The binder covers a mostly helical surface of a helix-turn-helix transcriptional regulator from Gammaproteobacteria, where aromatic and aliphatic side chains lie among polar and charged ones. The binder is a nanobody, and it meets this surface with both its CDR loops and its framework. Every structure and binding change here is computed from predicted interfaces, not measured.

Target sequence: MRVINTAGTEIRLKSQEVCIIWFLMTGMKPRDISLFLQITEQNVSYYKRKTMKKLQVKNNFEFFSWFRCNRSMFNSEKAESYILKRSEF

Starting nanobody: QWQLVESGGGLVQAGGSLRLSCTASGFTVSRKYMAWYRQTAGNEREWVAFILRLGLTFYAKSVKGRFTISRDNAKNTVYLQMNSLKPEDTAVYYCATDNDNEDSGSLLHWGQGTPVTVSS

Here is the predicted structure of the unmutated complex.
Amino acid sequence: MRVINTAGTEIRLKSQEVCIIWFLMTGMKPRDISLFLQITEQNVSYYKRKTMKKLQVKNNFEFFSWFRCNRSMFNSEKAESYILKRSEF
Amino acid sequence: QWQLVESGGGLVQAGGSLRLSCTASGFTVSRKYMAWYRQTAGNEREWVAFILRLGLTFYAKSVKGRFTISRDNAKNTVYLQMNSLKPEDTAVYYCATDNDNEDSGSLLHWGQGTPVTVSS
């Protein structure tokens, strides 16, 4: 999925990164995300940090603010398609 | 306006069961992601379960095997069947869905909540 980061640059988010963003923004704890996606909590942290680096956000406040401005790109239908592919992690 | 109204909360002994209901108005529950969250005093809301538009269900580790989310499209209602309740399940339970208003500070649209107390 292609998005504009905080620097105005178009970047590509991989399916794993889209899933991680969706679950984090809906308030799931990393432990539940790790069990649901069948990955380690370390992997959840890795994908979160990698995504935050691509977006050029420094903290959770900037991350959530970016997501609110881009929320229309992240709806439940898109999240469902990535969730159904979770075995591809 | 979209509304979510939770009901079915109350006081129950440990090991007991409750069924929570969430009735929606202003939108159709079968066309949206629907979820249950819970909140204890002084803590952030914690995800409990969700049901996807296509009917797939998922649960937090702490409730998997004990709780079941379901929906009745004819009644425009989502349920949380809670079995084998523990004192740590004591919380206010909230129903939620996607908030389509990008100007809102909240990512989810919330109901008012229904309190559940599990005594030992």

Numbering runs sequentially along each chain, with no antibody scheme. Each step makes its swaps on the working design, the best so far, and is compared with it. Swapped residues always belong to the binder, and the residues they touch to the target.

## Step 1: Position 50

Problem: Phe50 in CDR2 rests against the target's Phe23 and Phe36. Is the interaction likely to be reinforced by Phe50 to Met?

Solution: No, it is predicted to stay as it is. The variant cannot be placed reliably, so contacts offer no explanation. Phe50 stays.

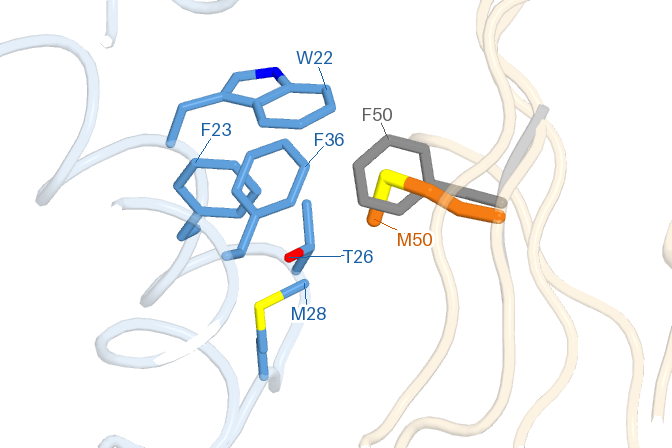
Phe50 to Met, with the old side chain gray, the new one orange, and target residues including Phe23 and Phe36 blue. Here and below, any dashes link polar atoms that lie close in one sampled model; the description keeps to bonds found in a majority of the models.

## Step 2: Positions 56 and 101

Problem: Leu56 in CDR2 touches the target's Leu84, while Asn101 in CDR3 has no steady partner. Are Leu56 to Trp and Asn101 to Asp likely to strengthen binding?

Solution: Yes, predicted binding strengthens, and both swaps carry forward. Trp56 offers Leu84 a broader surface, and Asp101 brings a negative charge just within reach of Arg71. Either could contribute.

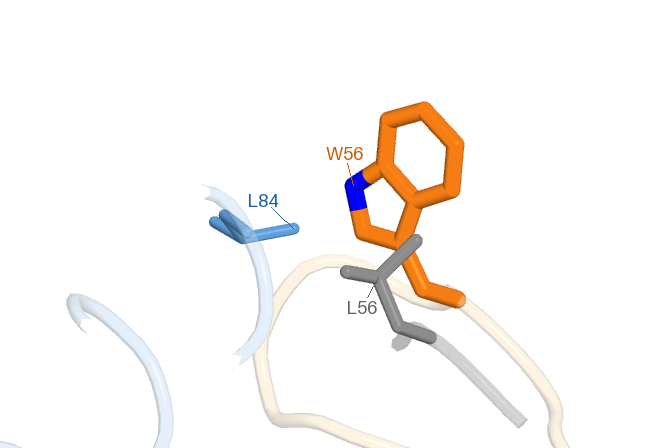
Leu56 to Trp beside the target's Leu84.

## Step 3: Position 98

Problem: Asp98 in CDR3 hydrogen-bonds to the backbone and side chain of the target's Ser76. Is binding preserved, improved, or reduced following Asp98 to His?

Solution: Preserved, in the model. The binder shifts, and His98 bonds to the backbone of Met25 and leans on Phe67, perhaps trading one attachment for another. We keep Asp98.

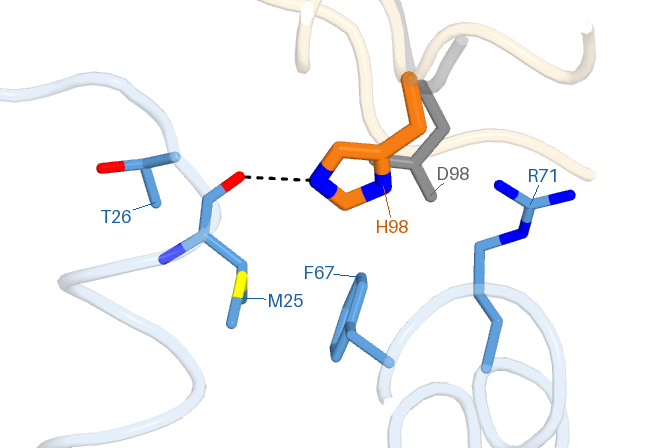
Asp98 to His near the target's Met25 and Phe67, with the old binder laid onto the new pose.

## Step 4: Position 33

Problem: Tyr33 in CDR1 lies against the target's Trp22 and Ser76. Is Tyr33 to Met likely to reinforce the interaction?

Solution: No, it is predicted to undermine it, so Tyr33 stays. A flat ring may suit Trp22 better than a flexible chain, but the variant's pose is too uncertain to tell.

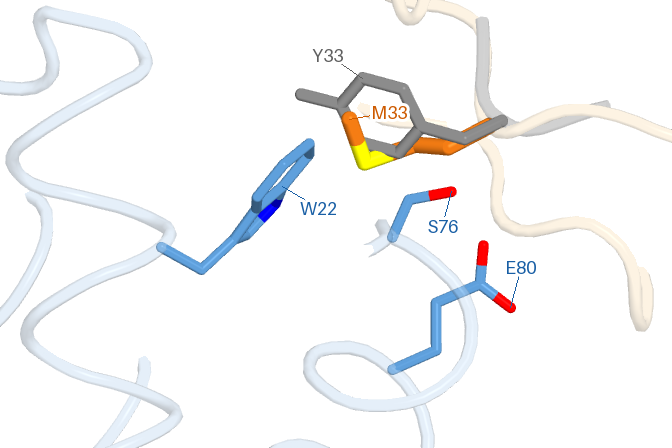
Tyr33 to Met with the target's Trp22, Ser76 and Glu80.

## Step 5: Position 52

Problem: Leu52 in CDR2 touches the target's Glu80. Is Leu52 to Phe likely to strengthen binding?

Solution: Yes, computed binding improves, and Phe52 joins the working design. The ring keeps Glu80 and also reaches Trp22, Phe23 and Ser76, probably filling space that leucine leaves open.

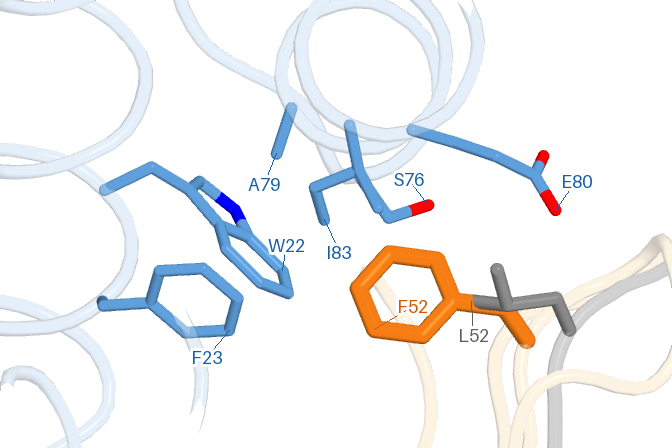
Leu52 to Phe among the target's Trp22, Phe23, Ser76 and Glu80.

## Step 6: Positions 58 and 99

Problem: Phe58 in CDR2 sits on the target's Leu35 and Phe36, and Asn99 in CDR3 grazes Arg71. Is binding preserved, improved, or reduced following Phe58 to Leu and Asn99 to Ile?

Solution: Greatly reduced, by prediction, and we drop both. Leu58 meets Phe23 and Phe36, and Ile99 still grazes Arg71. The binder shifts, taking its Phe50 off Phe36 and its Phe52 off Phe23, which may explain the loss.

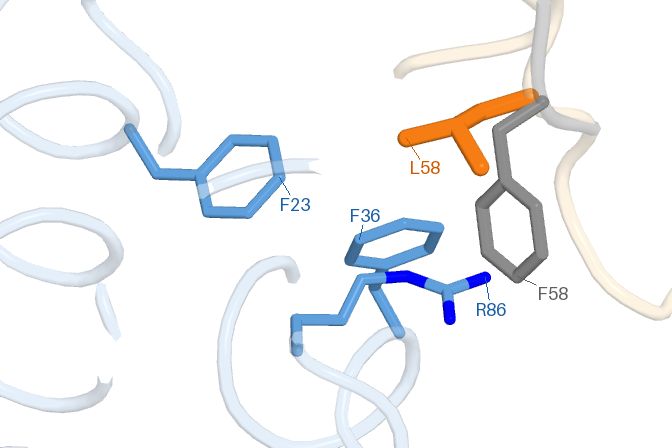
Phe58 to Leu near the target's Phe23 and Phe36, with the old binder laid onto the new pose.

## Step 7: Position 98

Problem: Asp98 still hydrogen-bonds to the target's Ser76. Is the interaction likely to be reinforced by Asp98 to Ser?

Solution: No, the modelled interaction is badly undermined, and Asp98 stays. Ser98 only brushes Asn75. It seems too short to reach Ser76 and, unlike histidine, finds no substitute.

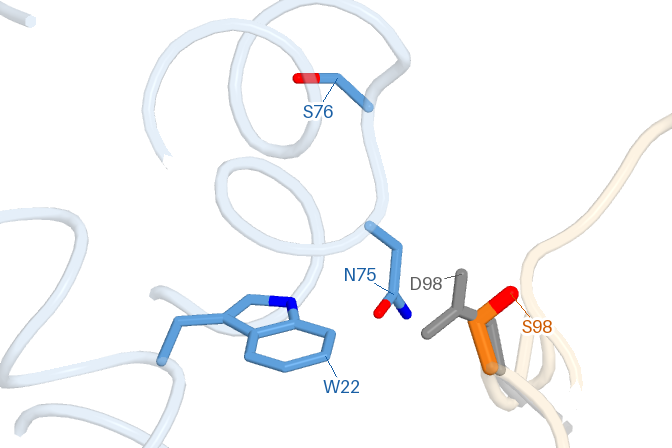
Asp98 to Ser with the target's Trp22, Asn75 and Ser76.

## Step 8: Positions 56 and 58

Problem: In CDR2, Trp56 now touches the target's Ile83, and Phe58 covers Leu35 and Phe36. Are Trp56 to Leu and Phe58 to Gly likely to strengthen binding?

Solution: Yes, stronger binding is predicted, and we keep both. Leu56 spans Phe36 and Ile83, while Gly58 hardly meets Phe36. The binder's Lys61 gains contact with Leu35 and a backbone hydrogen bond to Asp32. Less bulk may let this edge settle, though neither swap can take the credit alone.

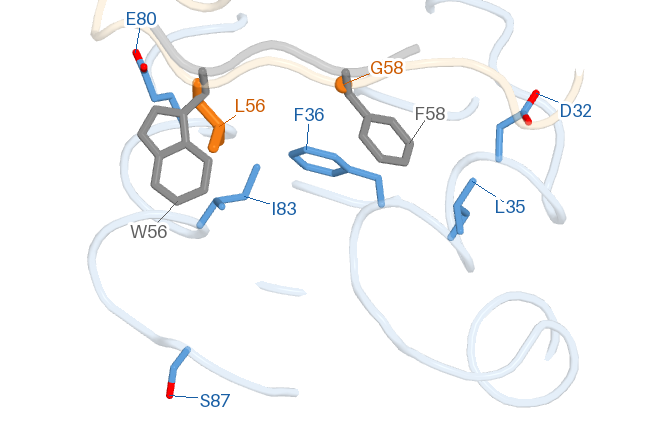
Trp56 to Leu and Phe58 to Gly near the target's Leu35, Phe36 and Ile83.

## Step 9: Position 98

Problem: Asp98 touches the target's Trp22 and bonds to Ser76. Is binding preserved, improved, or reduced following Asp98 to Glu?

Solution: Improved, in the prediction, so Glu98 carries forward. It keeps the Ser76 bonds, adds a hydrogen bond to Trp22 and lies against Asn75. The extra methylene probably lets the carboxylate reach both partners.

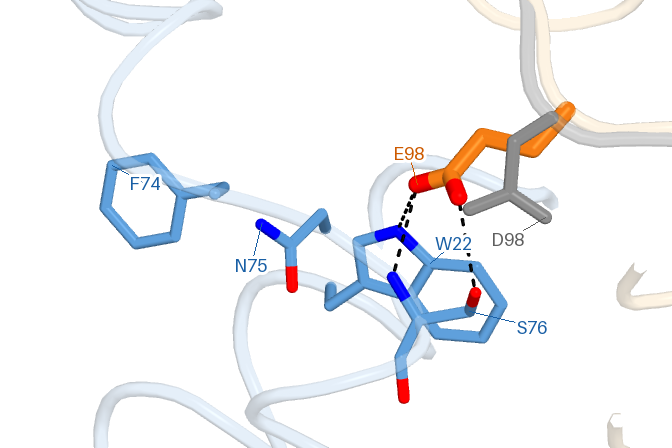
Asp98 to Glu with the target's Trp22, Asn75 and Ser76.

## Step 10: Positions 50 and 108

Problem: Phe50 contacts the target's Phe23, Met28 and Phe36, and Leu108 in CDR3 skims Thr26. Are Phe50 to Trp and Leu108 to Tyr likely to reinforce the interaction?

Solution: No, a large loss is predicted, and neither stays. Trp50 keeps the same partners and Tyr108 rests on Thr26, but the binder's Phe52 loses its packing against Ile83, as does Glu98 against Trp22. The added bulk may unseat them.

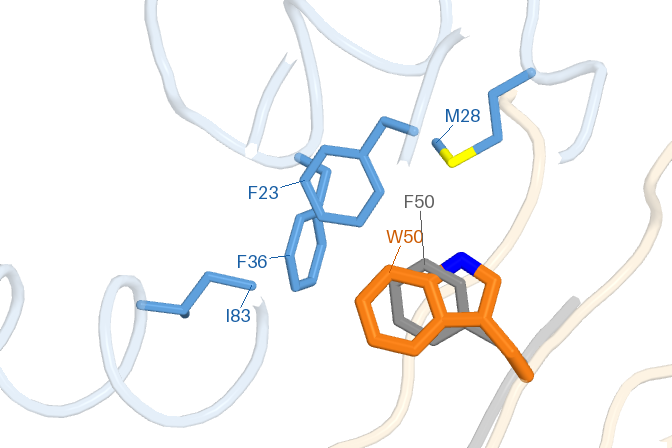
Phe50 to Trp among the target's Phe23, Met28 and Phe36.

## Step 11: Positions 54 and 98

Problem: Leu54 in CDR2 touches the target's Glu80 and bonds to it through its own backbone, while Glu98 bonds to Trp22 and Ser76. Are Leu54 to Asn and Glu98 to Leu likely to strengthen binding?

Solution: No, they weaken it in the model and are dropped. Asn54 merely brushes Leu84, and Leu98 rests on Trp22. Lost hydrogen bonds at either site could be responsible.

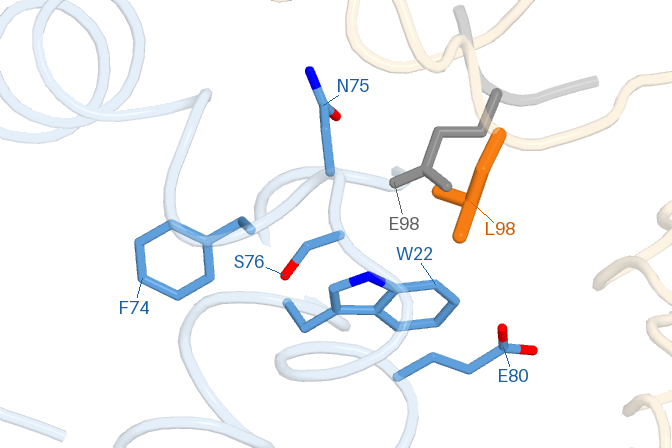
Glu98 to Leu near the target's Trp22, Asn75 and Ser76.

## Step 12: Position 52

Problem: Phe52 now contacts the target's Trp22, Phe23, Ser76, Ala79, Glu80 and Ile83. Is binding preserved, improved, or reduced following Phe52 to Met?

Solution: Preserved, as computed, and Phe52 stays. Met52 still reaches Trp22, Ser76 and Glu80, suggesting that hydrophobic reach matters more here than a ring.

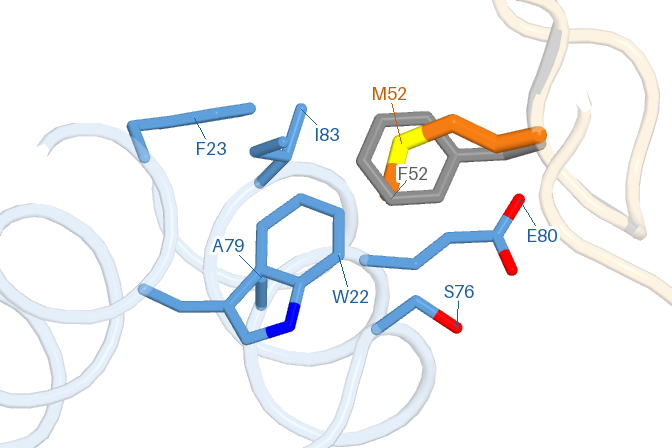
Phe52 to Met among the target's Trp22, Phe23, Ser76 and Glu80.

## Step 13: Positions 98 and 106

Problem: In CDR3, Glu98 bonds to the target's Trp22 and Ser76, and Ser106 grazes Arg71. Is the interaction likely to be reinforced by Glu98 to Leu and Ser106 to Asn?

Solution: No, it is predicted to be greatly undermined, and we discard both. The backbone of Asn106 bonds to Arg71, but Leu98 only leans on Trp22, and the binder's Tyr33 and Phe52 also leave Ser76. Losing Ser76 is a plausible cause.

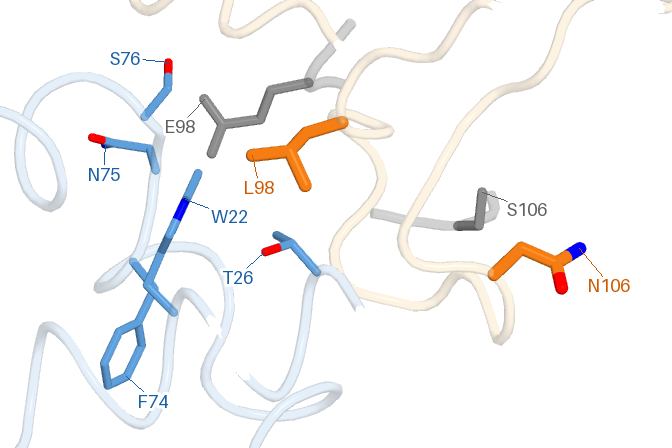
Glu98 to Leu and Ser106 to Asn with the target's Trp22, Thr26 and Ser76.

## Step 14: Positions 54 and 103

Problem: Leu54 touches the target's Glu80 and offers it a backbone hydrogen bond, while Asp103 in CDR3 has no lasting contact. Are Leu54 to Arg and Asp103 to Ser likely to strengthen binding?

Solution: No, the predicted effect is neutral, and neither is kept. Arg54 meets Glu80 as leucine does, and Ser103 stays unengaged. Apparently a positive charge adds little to this backbone bond.

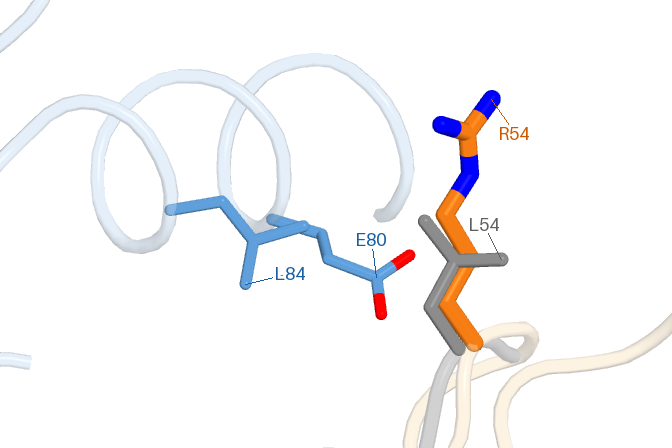
Leu54 to Arg beside the target's Glu80 and Leu84.

## Step 15: Position 101

Problem: Asp101 only skims the target's Arg71. Is binding preserved, improved, or reduced following Asp101 to Asn?

Solution: Preserved, in the model, and Asp101 stays. Asn101 lightly brushes Arg71, Ser72, Phe74 and Asn75. The charge seems dispensable, hinting that Trp56 drives the gain in step 2, although the surroundings now differ.

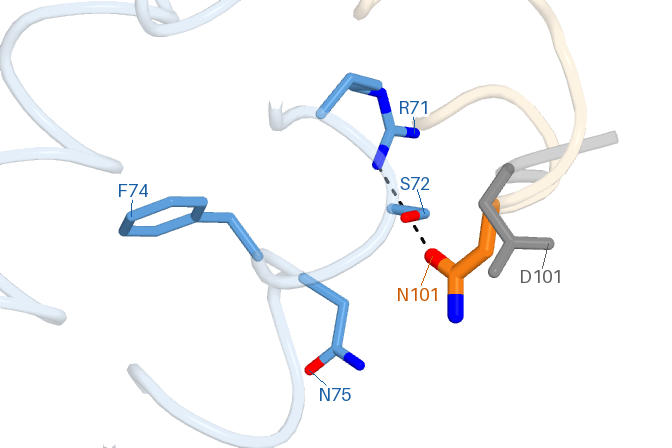
Asp101 to Asn near the target's Arg71, Ser72, Phe74 and Asn75.

## Step 16: Position 98

Problem: Glu98 bonds to the target's Trp22 and Ser76 and touches Asn75. Is Glu98 to Met likely to reinforce the interaction?

Solution: No, it undermines the computed interaction, so Glu98 stays. Met98 lies against Trp22, Phe67 and Arg71 without hydrogen bonds. The two side chains are similar in length, so glutamate's polar tip probably makes the difference.

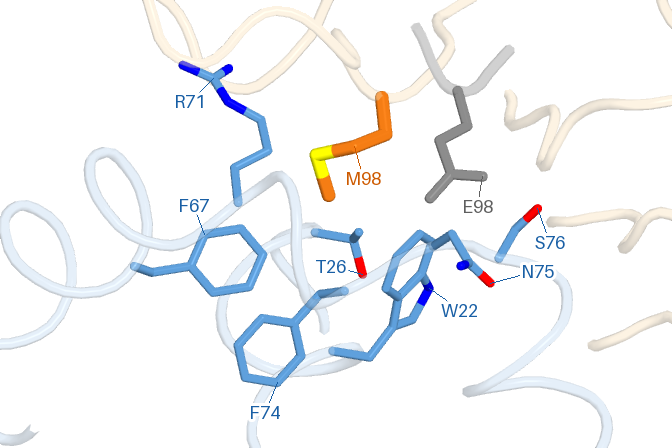
Glu98 to Met among the target's Trp22, Phe67, Arg71 and Ser76.

## Step 17: Positions 52 and 98

Problem: Phe52 and Glu98 both engage the target's Trp22 and Ser76, among other residues. Are Phe52 to Leu and Glu98 to Leu likely to strengthen binding?

Solution: No, predicted binding is far weaker, and we keep neither. Leu52 touches Trp22, Glu80 and Ile83, and Leu98 touches Trp22 and Asn75. Neither reaches Ser76, and thinner packing probably compounds the missing hydrogen bonds.

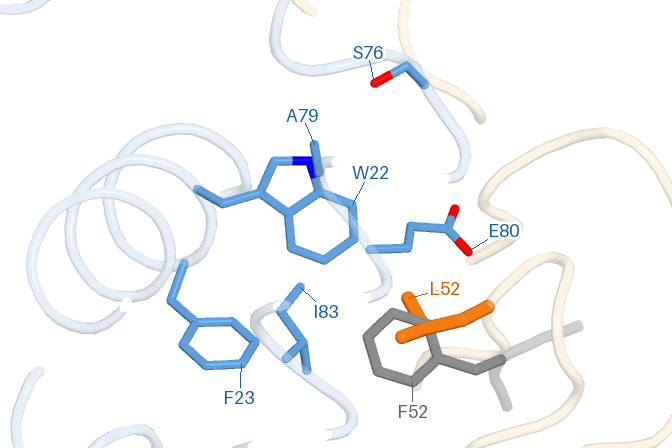
Phe52 to Leu among the target's Trp22, Ser76, Glu80 and Ile83.

## Step 18: Positions 50 and 98

Problem: Phe50 sits against the target's Phe23, Met28 and Phe36, and Glu98 bonds to Trp22 and Ser76. Is binding preserved, improved, or reduced following Phe50 to Trp and Glu98 to Asp?

Solution: Sharply reduced, by prediction, so both are dropped. Trp50 keeps those partners, while Asp98 holds Ser76 but loses Trp22. Undoing step 9 likely explains part of the loss, and tryptophan's bulk may add the rest.

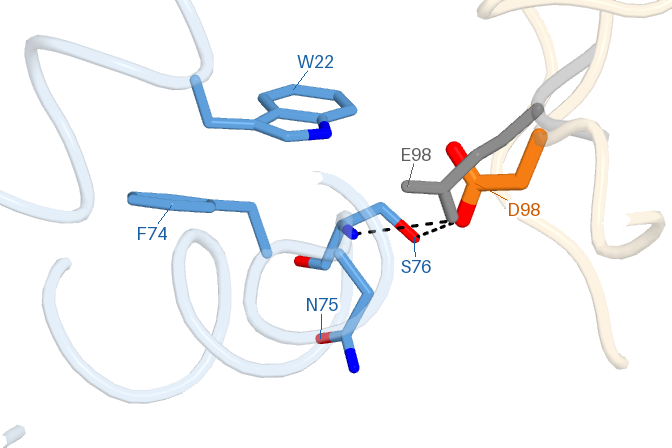
Glu98 to Asp with the target's Trp22, Asn75 and Ser76.

## Step 19: Positions 33 and 52

Problem: Tyr33 touches the target's Trp22 and Ser76, part of the wider patch under Phe52. Are Tyr33 to Phe and Phe52 to Leu likely to reinforce the interaction?

Solution: No, they are predicted to undermine it, and neither stays. Phe33 keeps both partners, but Leu52 retains only Glu80. As this reverses step 5, leucine may account for the loss, leaving the role of tyrosine's hydroxyl unsettled.

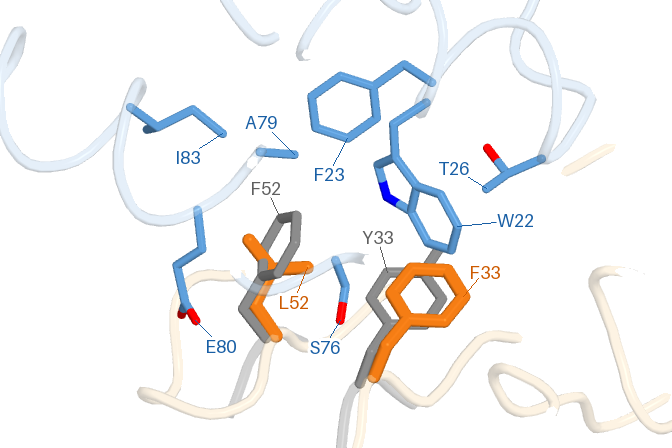
Phe52 to Leu and Tyr33 to Phe near the target's Trp22, Ser76 and Glu80.

## What this target wants

The best design carries Leu52 to Phe, Phe58 to Gly, Asp98 to Glu and Asn101 to Asp. Its interface is confidently modelled, and it is predicted to bind far better than the start.

Final nanobody: QWQLVESGGGLVQAGGSLRLSCTASGFTVSRKYMAWYRQTAGNEREWVAFIFRLGLTGYAKSVKGRFTISRDNAKNTVYLQMNSLKPEDTAVYYCATENDDEDSGSLLHWGQGTPVTVSS

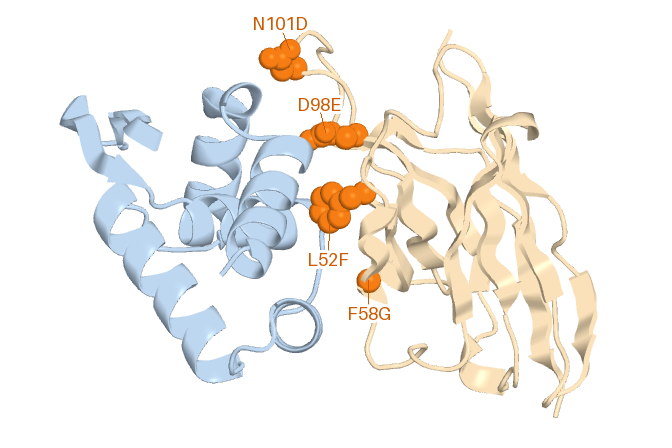
The final complex, with the target pale blue, the binder pale orange, and side chains that differ from the start as orange spheres.

The predictions favor a binder that gathers positions 33, 52 and 98 around the target's Trp22 and Ser76. At 98 they prefer glutamate, long and polar enough to hydrogen-bond to both. At 52 they prefer a far-reaching hydrophobic side chain, phenylalanine or methionine, and at 33 tyrosine over methionine.

On the target's hydrophobic patch of Phe23, Met28, Phe36 and Ile83, they favor moderate bulk: the binder's Phe50, with Leu56 and Gly58 taken as a pair. The binder's Tyr37, Trp47, Lys61, Asn99 and Leu107 complete the interface, though none is tested alone, while positions 54, 101 and 103 tolerate the charge changes tried.

The predictions argue against serine or a hydrophobic side chain at 98, and against leucine at 52. Tryptophan at 50 and the combination of Leu58 with Ile99 also look best avoided, although that evidence comes only from paired swaps.